Scientist: The target is a cupin type-2 domain-containing protein, or possibly one domain of it. Its sequence is: MQASIKKLNLEDEFYTPEQCFIIEQSNSGDDPDVSIARARVEPGVTTRWHRLVGTVERYVIIQGLGRVEVGSLLPQEVAPGDIVLIPPECRQRIANIGSEDLIFLAICTPRFSDAVYFDIEDHSKGLA

The binder is an antibody Fv, starting as: VH: EVTLKESGPALVKPTQTLTLTCTFSGFSLTEYGFVAGWIRQPPGKALEWLANINRNDEKFYNPSLKNRLTISKDTSKNQVVLTMTNMDPVDTATYYCARSLYGDDDVWGQGTMVTVSS VL: DIQMTQSPSSLSASVGDRVTITCLASEDVRNVLAWYQQKPGKAPKLLIKAADFLQSGVPSRFSGSGSGTDYTLTISSLQPEDFATYYCQQLVSYTRTFGGGTKVEIK

The predicted pose of the binder on its target:
């Protein structure tokens, strides 16, 4: 990995079936140990239940008010500065319960790959 | 419904370059994060992964095929393209394209048989 | 490259038999492993992701297990439509290698 500065570009944002907007701010083979994505959830939206296999995810809340559900923990509200730690295999979702966009960083170790992401919304309903 | 269709020549002569195209229907290469790629299977033999490309244009190749492979995407035509140089009779196989998407299952094309002979 | 050693390479079984197929990785694949079923002349069909996550529409007689380098596909009671070739695939590395396959034949 060479030293570099990666500038935020809002035009890189894309929508996901999880019902959030993502910018992959740093995710490349040159930095295999970590990836950093910016996630944006519109007011009133709850992301779908999902889990990452073999991958730890961390949310760092930057803007807005959310309600997060992780594993067996009771739902909790989260605000700017709060951190959510999500072990591998652990089910997760977050709702925007405020009136402005909910923005957080999603930090994965090792770097995020499509191969580890599993939407479990239908299975979560059956498992609950 | 998402479908993938492989197209290209059924017959290639030794030393020629093979170009295969995977055309997506029911899915736009511009809308979501995705990984798309190519797998081949010689008659009666195991599956062999060839190459992948993701939305960010990051490309990965089977190292045993050295520098014979090039993968690219053409988002305006909704296509992913594989080029394989210096074809040899041992490269005779069925070639599949496949895609995975956030929250969706993998989708495979039907495959296209490519025969390499004089 | 992560090498995937699949065993057995073939087996003969009767309807109703319990069948197990193993896949050994050359290094830890962190459960990022898939199982496919392939019938002659057809594209592979995904059965299991994440080592044990059964795909929608796949019969419950199929199950996956394992961790680290050792993974197993089990068919609890073999049915006539299950005679096929089965492949494992690791997806933890970007090279996404397949196992050599296991052909399941009727006895």
């Amino acid at each position: 990995m060479q030293a570099s500065i990666k500038k935020l570009n809002l035009e890189d944002e894309f929508y996901t079936p999880e019902q959030c907007f993502i910018i992959e701010q740093s995710n490349s083979g040159d930095d295999p140990d970590v990836s950093i994505a910016r996630a944006r959830v519109e007011p009133g939206v709850t992301t779908r239940w999902h889990r990452l296999v073999g991958t730890v995810e961390r949310y760092v809340i930057i803007q807005g008010l959310g309600r997060v559900e992780v594993g067996s923990l009771l739902p909790q509200e989260v605000a700017p500065g709060d951190i959510v730690l999500i072990p591998p295999e652990c089910r997760q979702r977050i709702a925007n319960i405020g009136s402005e966009d909910l923005i957080f960083l999603a930090i994965c170790t090792p770097r995020f790959s499509d191969a580890v992401y599993f939407d479990i919304e239908d299975h979560s309903k059956g498992l609950a | 419904e998402v479908t993938l269709k492989e197209s290209g020549p059924a017959l290639v002569k030794p030393t020629q370059t093979l170009t295969l195209t995977c055309t997506f229907s029911g899915f736009s290469l511009t809308e979501y994060g995705f990984v798309a790629g190519w797998i081949r299977q010689p008659p009666g033999k195991a599956l062999e992964w060839l190459a992948n490309i993701n939305r960010n244009d990051e490309k990965f190749y089977n190292p045993s095929l050295k520098n014979r492979l090039t993968i690219s995407k053409d988002t305006s035509k909704n296509q992913v393209v594989l080029t394989m140089t210096n074809m040899d009779p041992v490269d005779t196989a069925t070639y599949y394209c496949a895609r995975s998407l956030y929250g969706d299952d993998d989708v495979w094309g039907q495959g296209t048989m490519v025969t390499v002979s004089s | 490259d992560i090498q995937m050693t699949q065993s057995p390479s073939s087996l003969s079984a009767s309807v109703g038999d319990r069948v197990t197929i193993t896949c050994l990785a050359s290094e830890d694949v962190r459960n990022v492993l898939a199982w496919y079923q392939q019938k002659p002349g057809k594209a592979p069909k995904l059965l299991i992701k994440a080592a044990d996550f059964l795909q929608s529409g796949v019969p419950s007689r199929f199950s996956g297990s394992g961790s680290g380098t050792d993974y197993t596909l089990t068919i609890s009671s073999l049915q006539p439509e299950d005679f096929a070739t089965y492949y494992c695939q690791q997806l933890v590395s970007y090279t996404r290698t397949f196992g050599g396959g296991t052909k399941v034949e009727i006895k």

Where do they meet?

Colleague: Mainly along the target's loop, helix and strand from P110 to F118, flanked by F14 to P17 and a patch around V53. Binder residues carry H: or L: for the heavy or light chain, target residues have no prefix, and numbering is sequential along each chain. Every structure and change in binding here is predicted, not measured.

Scientist: True or false: H:N56Y, in CDR-H2, strengthens binding.

Colleague: False; predicted binding gets weaker. The asparagine only grazes E24, and the tyrosine mutant cannot be placed reliably, so the cause is unclear.

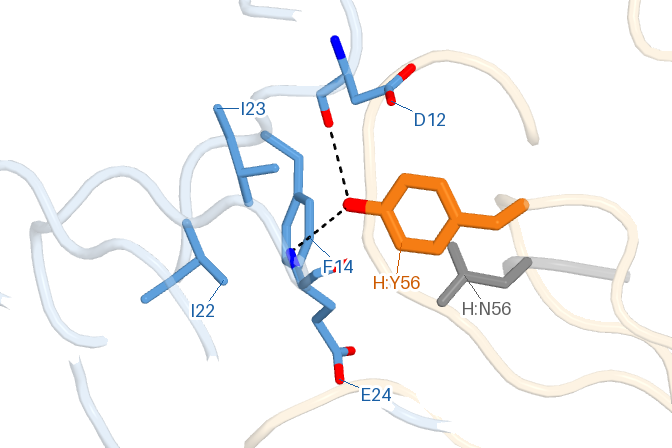
H:N56Y near F14 and E24, with the old side chain gray, the new one orange and target residues blue. The close-ups each come from a single predicted structure, whose polar contacts are dashed; the text goes by what most predictions agree on, which may be fewer bonds.

Scientist: Is H:V35Y/H:R55M predicted to improve on the parent sequence, our best so far?

Colleague: No, it is a step backward. H:V35 in CDR-H1 rests against D114, and H:R55 in CDR-H2 against F14. The mutant has no dependable structure, and neither swap can be blamed individually.

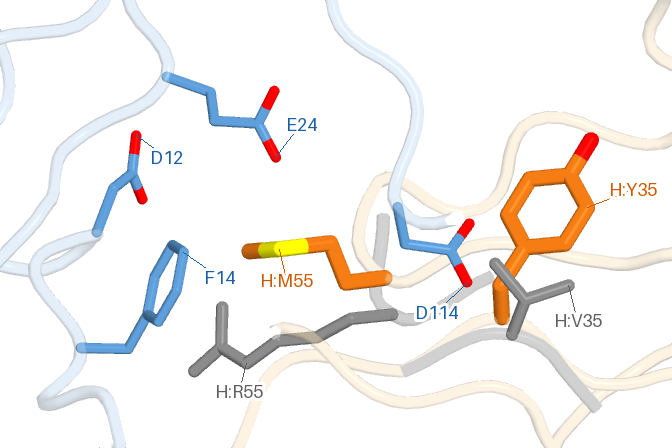
H:V35Y/H:R55M with target F14, E24 and D114.

Scientist: With L:Y94F, in CDR-L3, does the binder become less sticky?

Colleague: No, it is predicted to become stickier, making this the parent sequence. The ring keeps its contact with R111 and adds S113, suggesting that it settles better there without the hydroxyl. Elsewhere, H:L101 gains P17 while H:Y102 loses T16.

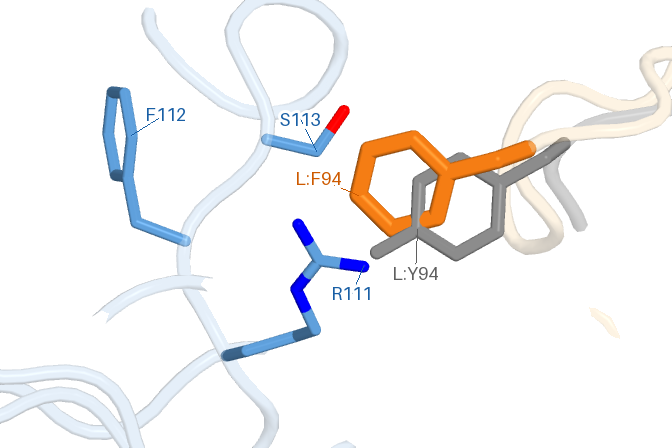
L:Y94F with target R111, F112 and S113.

Scientist: Does it bind better with H:Y32T, in CDR-H1?

Colleague: No, about the same in the prediction, so tyrosine stays. It only brushes F14 and Y15, and threonine brushes just F14, so little seems at stake in this background.

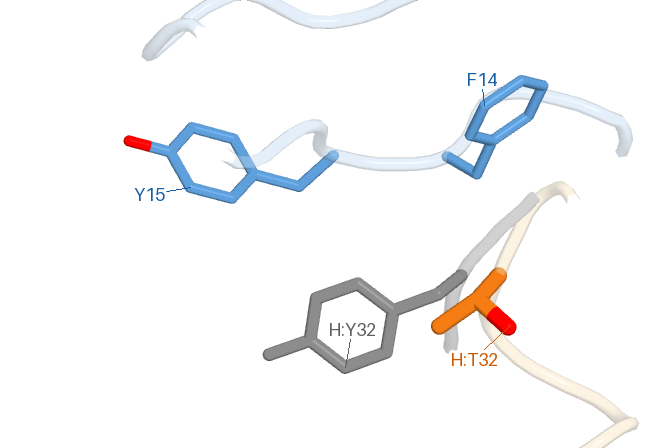
H:Y32T beside target F14 and Y15.

Scientist: True or false: L:R30E, in CDR-L1, strengthens binding.

Colleague: False; computed binding is essentially unchanged, and arginine stays. It hydrogen-bonds to the G54 backbone and lies against P110, whereas glutamate merely skims V53 and G54. A new contact between L:V32 and V53 may offset the loss.

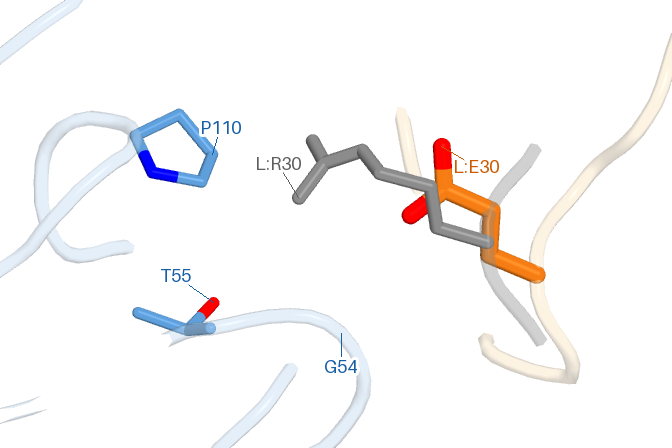
L:R30E with target G54, T55 and P110.

Scientist: Is L:F94S expected to improve on the parent sequence?

Colleague: No, it is a setback. Phenylalanine lies against R111 and S113, and small, polar serine probably cannot replace that surface, though the mutant's placement is too uncertain to tell.

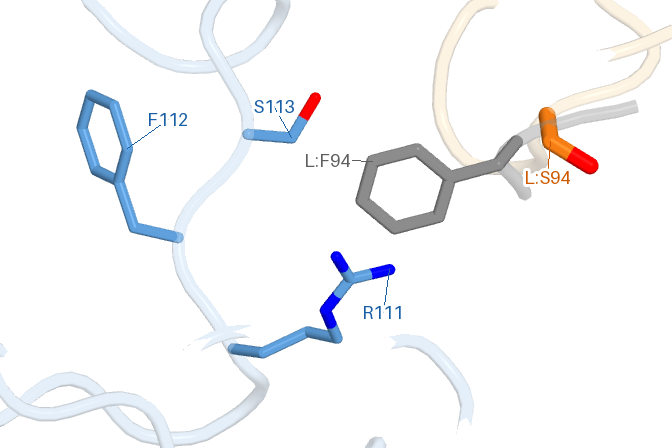
L:F94S near target R111 and S113.

Scientist: With H:R55N/H:Y102S, does the binder become less sticky?

Colleague: No, it is modelled as equally sticky, and neither swap is kept. Asparagine gives up the arginine's contact with F14. In CDR-H3, H:Y102 hydrogen-bonds to E24 and touches F112 and D114; serine instead bonds to the D114 backbone and touches Y117. H:N56 picks up a hydrogen bond to E24, so gains and losses may balance.

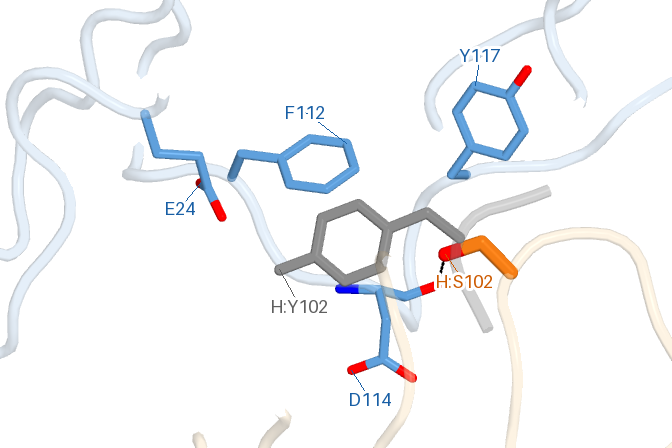
H:Y102S among target E24, F112, D114 and Y117.

Scientist: Does it bind better with L:F53D/L:V92F?

Colleague: Yes, predicted binding is better, and both swaps join the parent sequence. In CDR-L2, L:F53 sits against F118, I120 and H123, which aspartate trades for a salt bridge with R51. In CDR-L3, L:V92 has no consistent partner, while the larger phenylalanine reaches P110. Charge pairing and a ring against proline could each help, but neither swap appears alone. The salt bridge from L:R96 to D114 is lost.

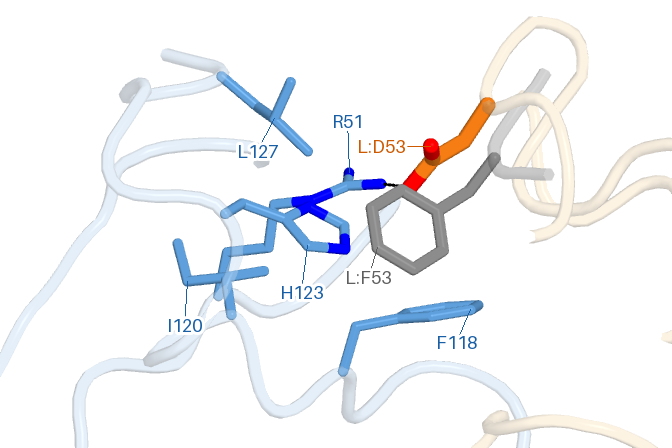
L:F53D with target R51, F118, I120 and H123.

Scientist: True or false: H:Y32K/L:F94Y strengthens binding.

Colleague: False; predicted binding gets far weaker. H:Y32 lightly touches F14, Y15 and P17, and L:F94 covers R111 and S113, but the mutant has no trustworthy pose. Restoring the less favored L:Y94 probably contributes; the lysine's share is unknown.

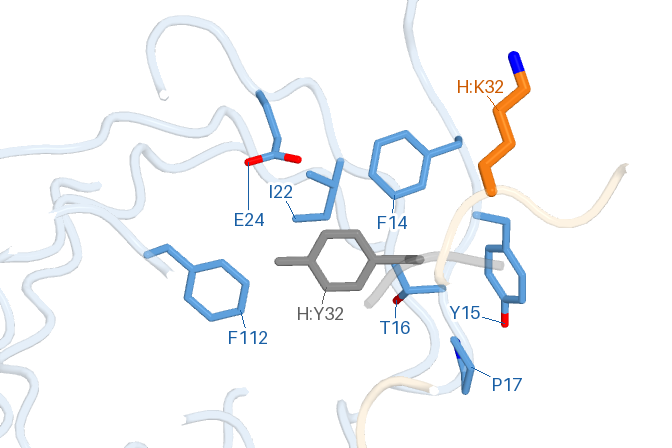
H:Y32K laid onto the earlier design's pose, near target F14, Y15 and P17.

Scientist: Is H:G33K/H:Y102W predicted to be an improvement?

Colleague: No, it is roughly equal, so the parent sequence stands. The CDR-H1 glycine has no stable contact, whereas lysine reaches F14 and F112 and forms a salt bridge with E24. Tryptophan keeps the tyrosine's Y117 contact and adds T16 and F112. The contacts don't explain why these additions bring no benefit.

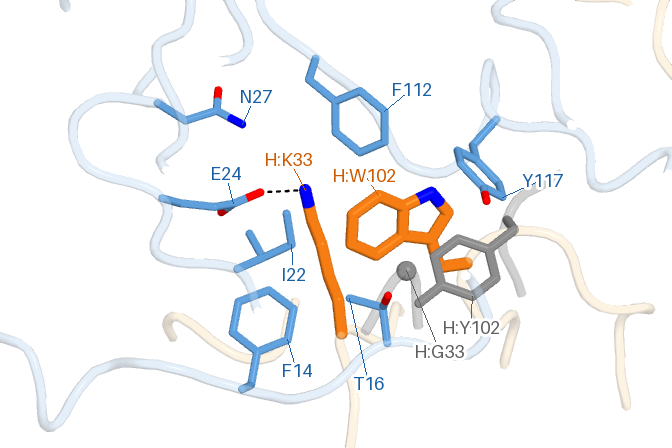
H:G33K/H:Y102W among target F14, T16, E24, F112 and Y117.

Scientist: With H:Y32T/H:F34M, both in CDR-H1, does the binder become less sticky?

Colleague: No, it is predicted to be far stickier, and becomes the parent sequence. Where tyrosine makes only glancing contacts, threonine nestles against F14, T16 and P17 and hydrogen-bonds to the Y15 backbone. H:M34, like the phenylalanine before it, just grazes D114. Since H:Y32T alone is neutral in an earlier background, methionine may help the loop seat the threonine, although the light chain also differs between those mutants.

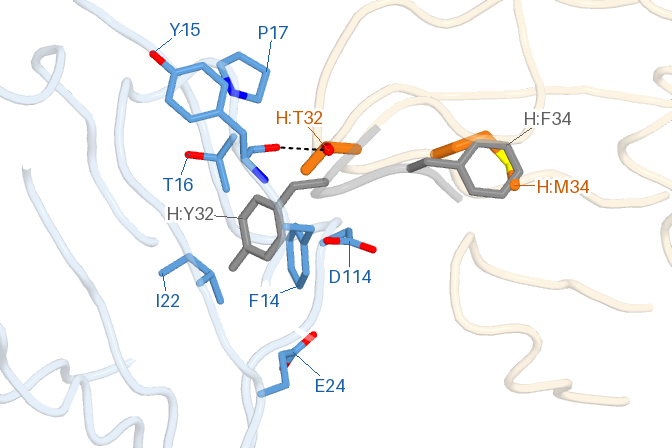
H:Y32T/H:F34M with target F14 to P17 and D114.

Scientist: Does it bind better with H:Y102D/L:L91M?

Colleague: No, far worse by prediction. H:Y102 contacts P17, F112, D114 and Y117. Aspartate keeps only the Y117 packing and puts negative charge near D114, which probably repels it. In CDR-L3, leucine's contact with A115 fades to methionine's light touch on S113 and A115, which may also cost something.

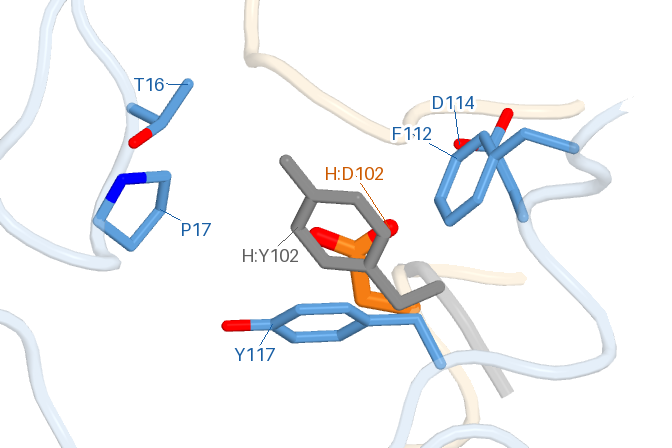
H:Y102D among target P17, F112, D114 and Y117.

Scientist: True or false: H:G33L/L:L91F strengthens binding.

Colleague: False; modelled binding gets much weaker. H:G33 skims D114, its leucine replacement finds no lasting partner, and L:F91 still meets A115. Meanwhile, H:T32 loses its Y15 hydrogen bond and P17 contact, and H:V35 leaves D114. That suggests a displaced CDR-H1, though either swap could be responsible.

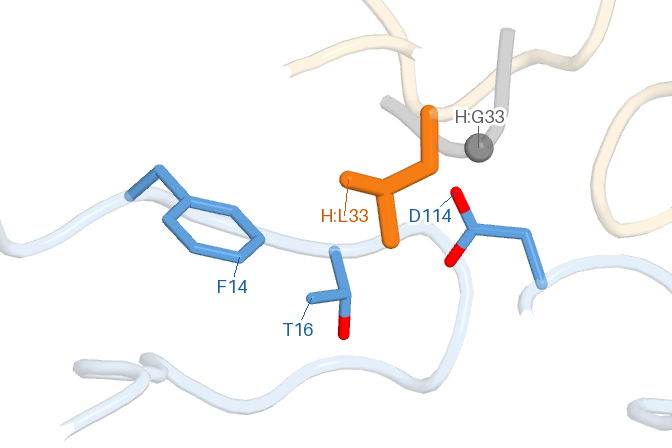
H:G33L near target F14, T16 and D114.

Scientist: Is H:G33S/H:D104E expected to improve on the parent sequence?

Colleague: No, it is a large step backward. Serine brushes F14 where glycine brushes D114, and the longer acid in CDR-H3 loses a faint contact with F118. H:T32 comes away from T16 and P17, and H:G103 loses its backbone hydrogen bond to D114. Both loops may shift, apparently outweighing gains such as the restored salt bridge from L:R96 to D114.

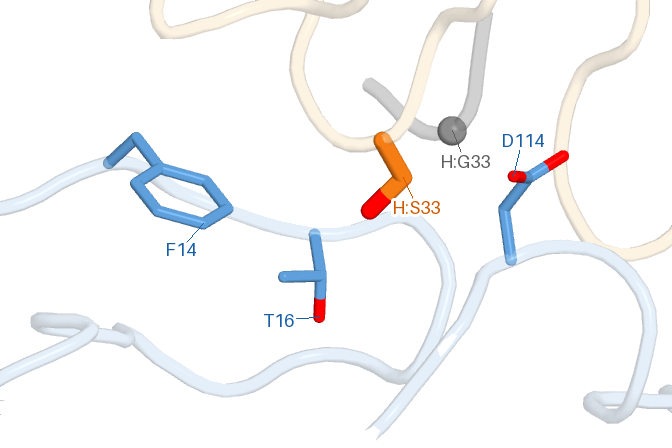
H:G33S beside target F14, T16 and D114.

Scientist: With L:F94D, does the binder become less sticky?

Colleague: Yes, less sticky in the prediction. Aspartate forms a salt bridge with R111 but gives up the ring's packing against R111 and S113. Taken with tyrosine and serine, this suggests a preference for a nonpolar ring, even beside a positive charge.

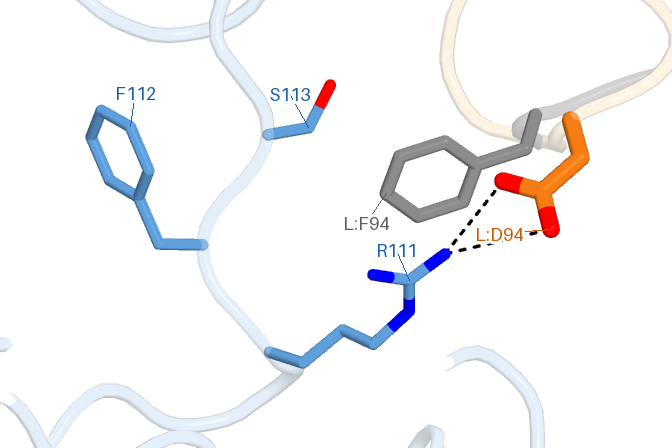
L:F94D with target R111, F112 and S113.

Scientist: Which design is best overall?

Colleague: The one carrying H:Y32T/H:F34M/L:F53D/L:V92F/L:Y94F. It is predicted to bind far better than the start, with a confidently modelled interface. Its sequence is: VH: EVTLKESGPALVKPTQTLTLTCTFSGFSLTETGMVAGWIRQPPGKALEWLANINRNDEKFYNPSLKNRLTISKDTSKNQVVLTMTNMDPVDTATYYCARSLYGDDDVWGQGTMVTVSS VL: DIQMTQSPSSLSASVGDRVTITCLASEDVRNVLAWYQQKPGKAPKLLIKAADDLQSGVPSRFSGSGSGTDYTLTISSLQPEDFATYYCQQLFSFTRTFGGGTKVEIK

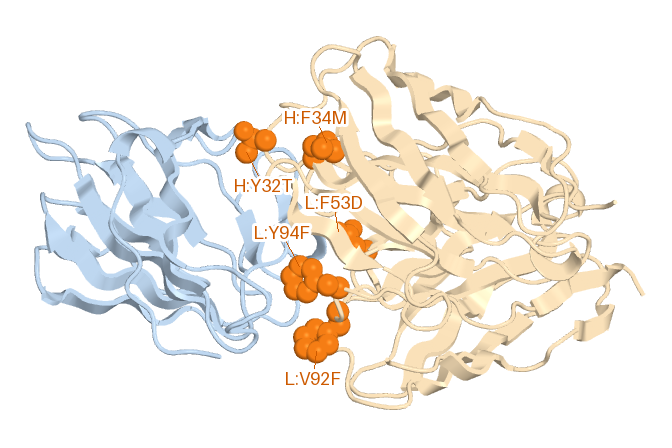
The whole final complex, target pale blue and binder pale orange, with side chains that differ from the start as orange spheres.

Scientist: So what does this target want from a binder?

Colleague: The predictions favor nonpolar rings along the target's P110 to S113 loop: L:F94 most clearly, and L:F92 in combination with acidic L:D53, which pairs with R51. Along F14 to P17, they favor small, hydrogen-bonding H:T32 accompanied by H:M34.

Around D114 to Y117, H:Y102 supplies broad packing and H:G103 backbone hydrogen bonds, although serine and tryptophan can each replace that tyrosine in earlier double mutants. Aliphatic L:V32, L:A50 and L:L91 cover the nonpolar V53, A115, V116 and F118.

The predictions argue against polar replacements for L:F94 and against tyrosine in place of H:N56. Less certainly, because the swaps come in pairs, they disfavor an acid in place of H:Y102, close to D114, and replacing H:G33 once H:T32 is seated.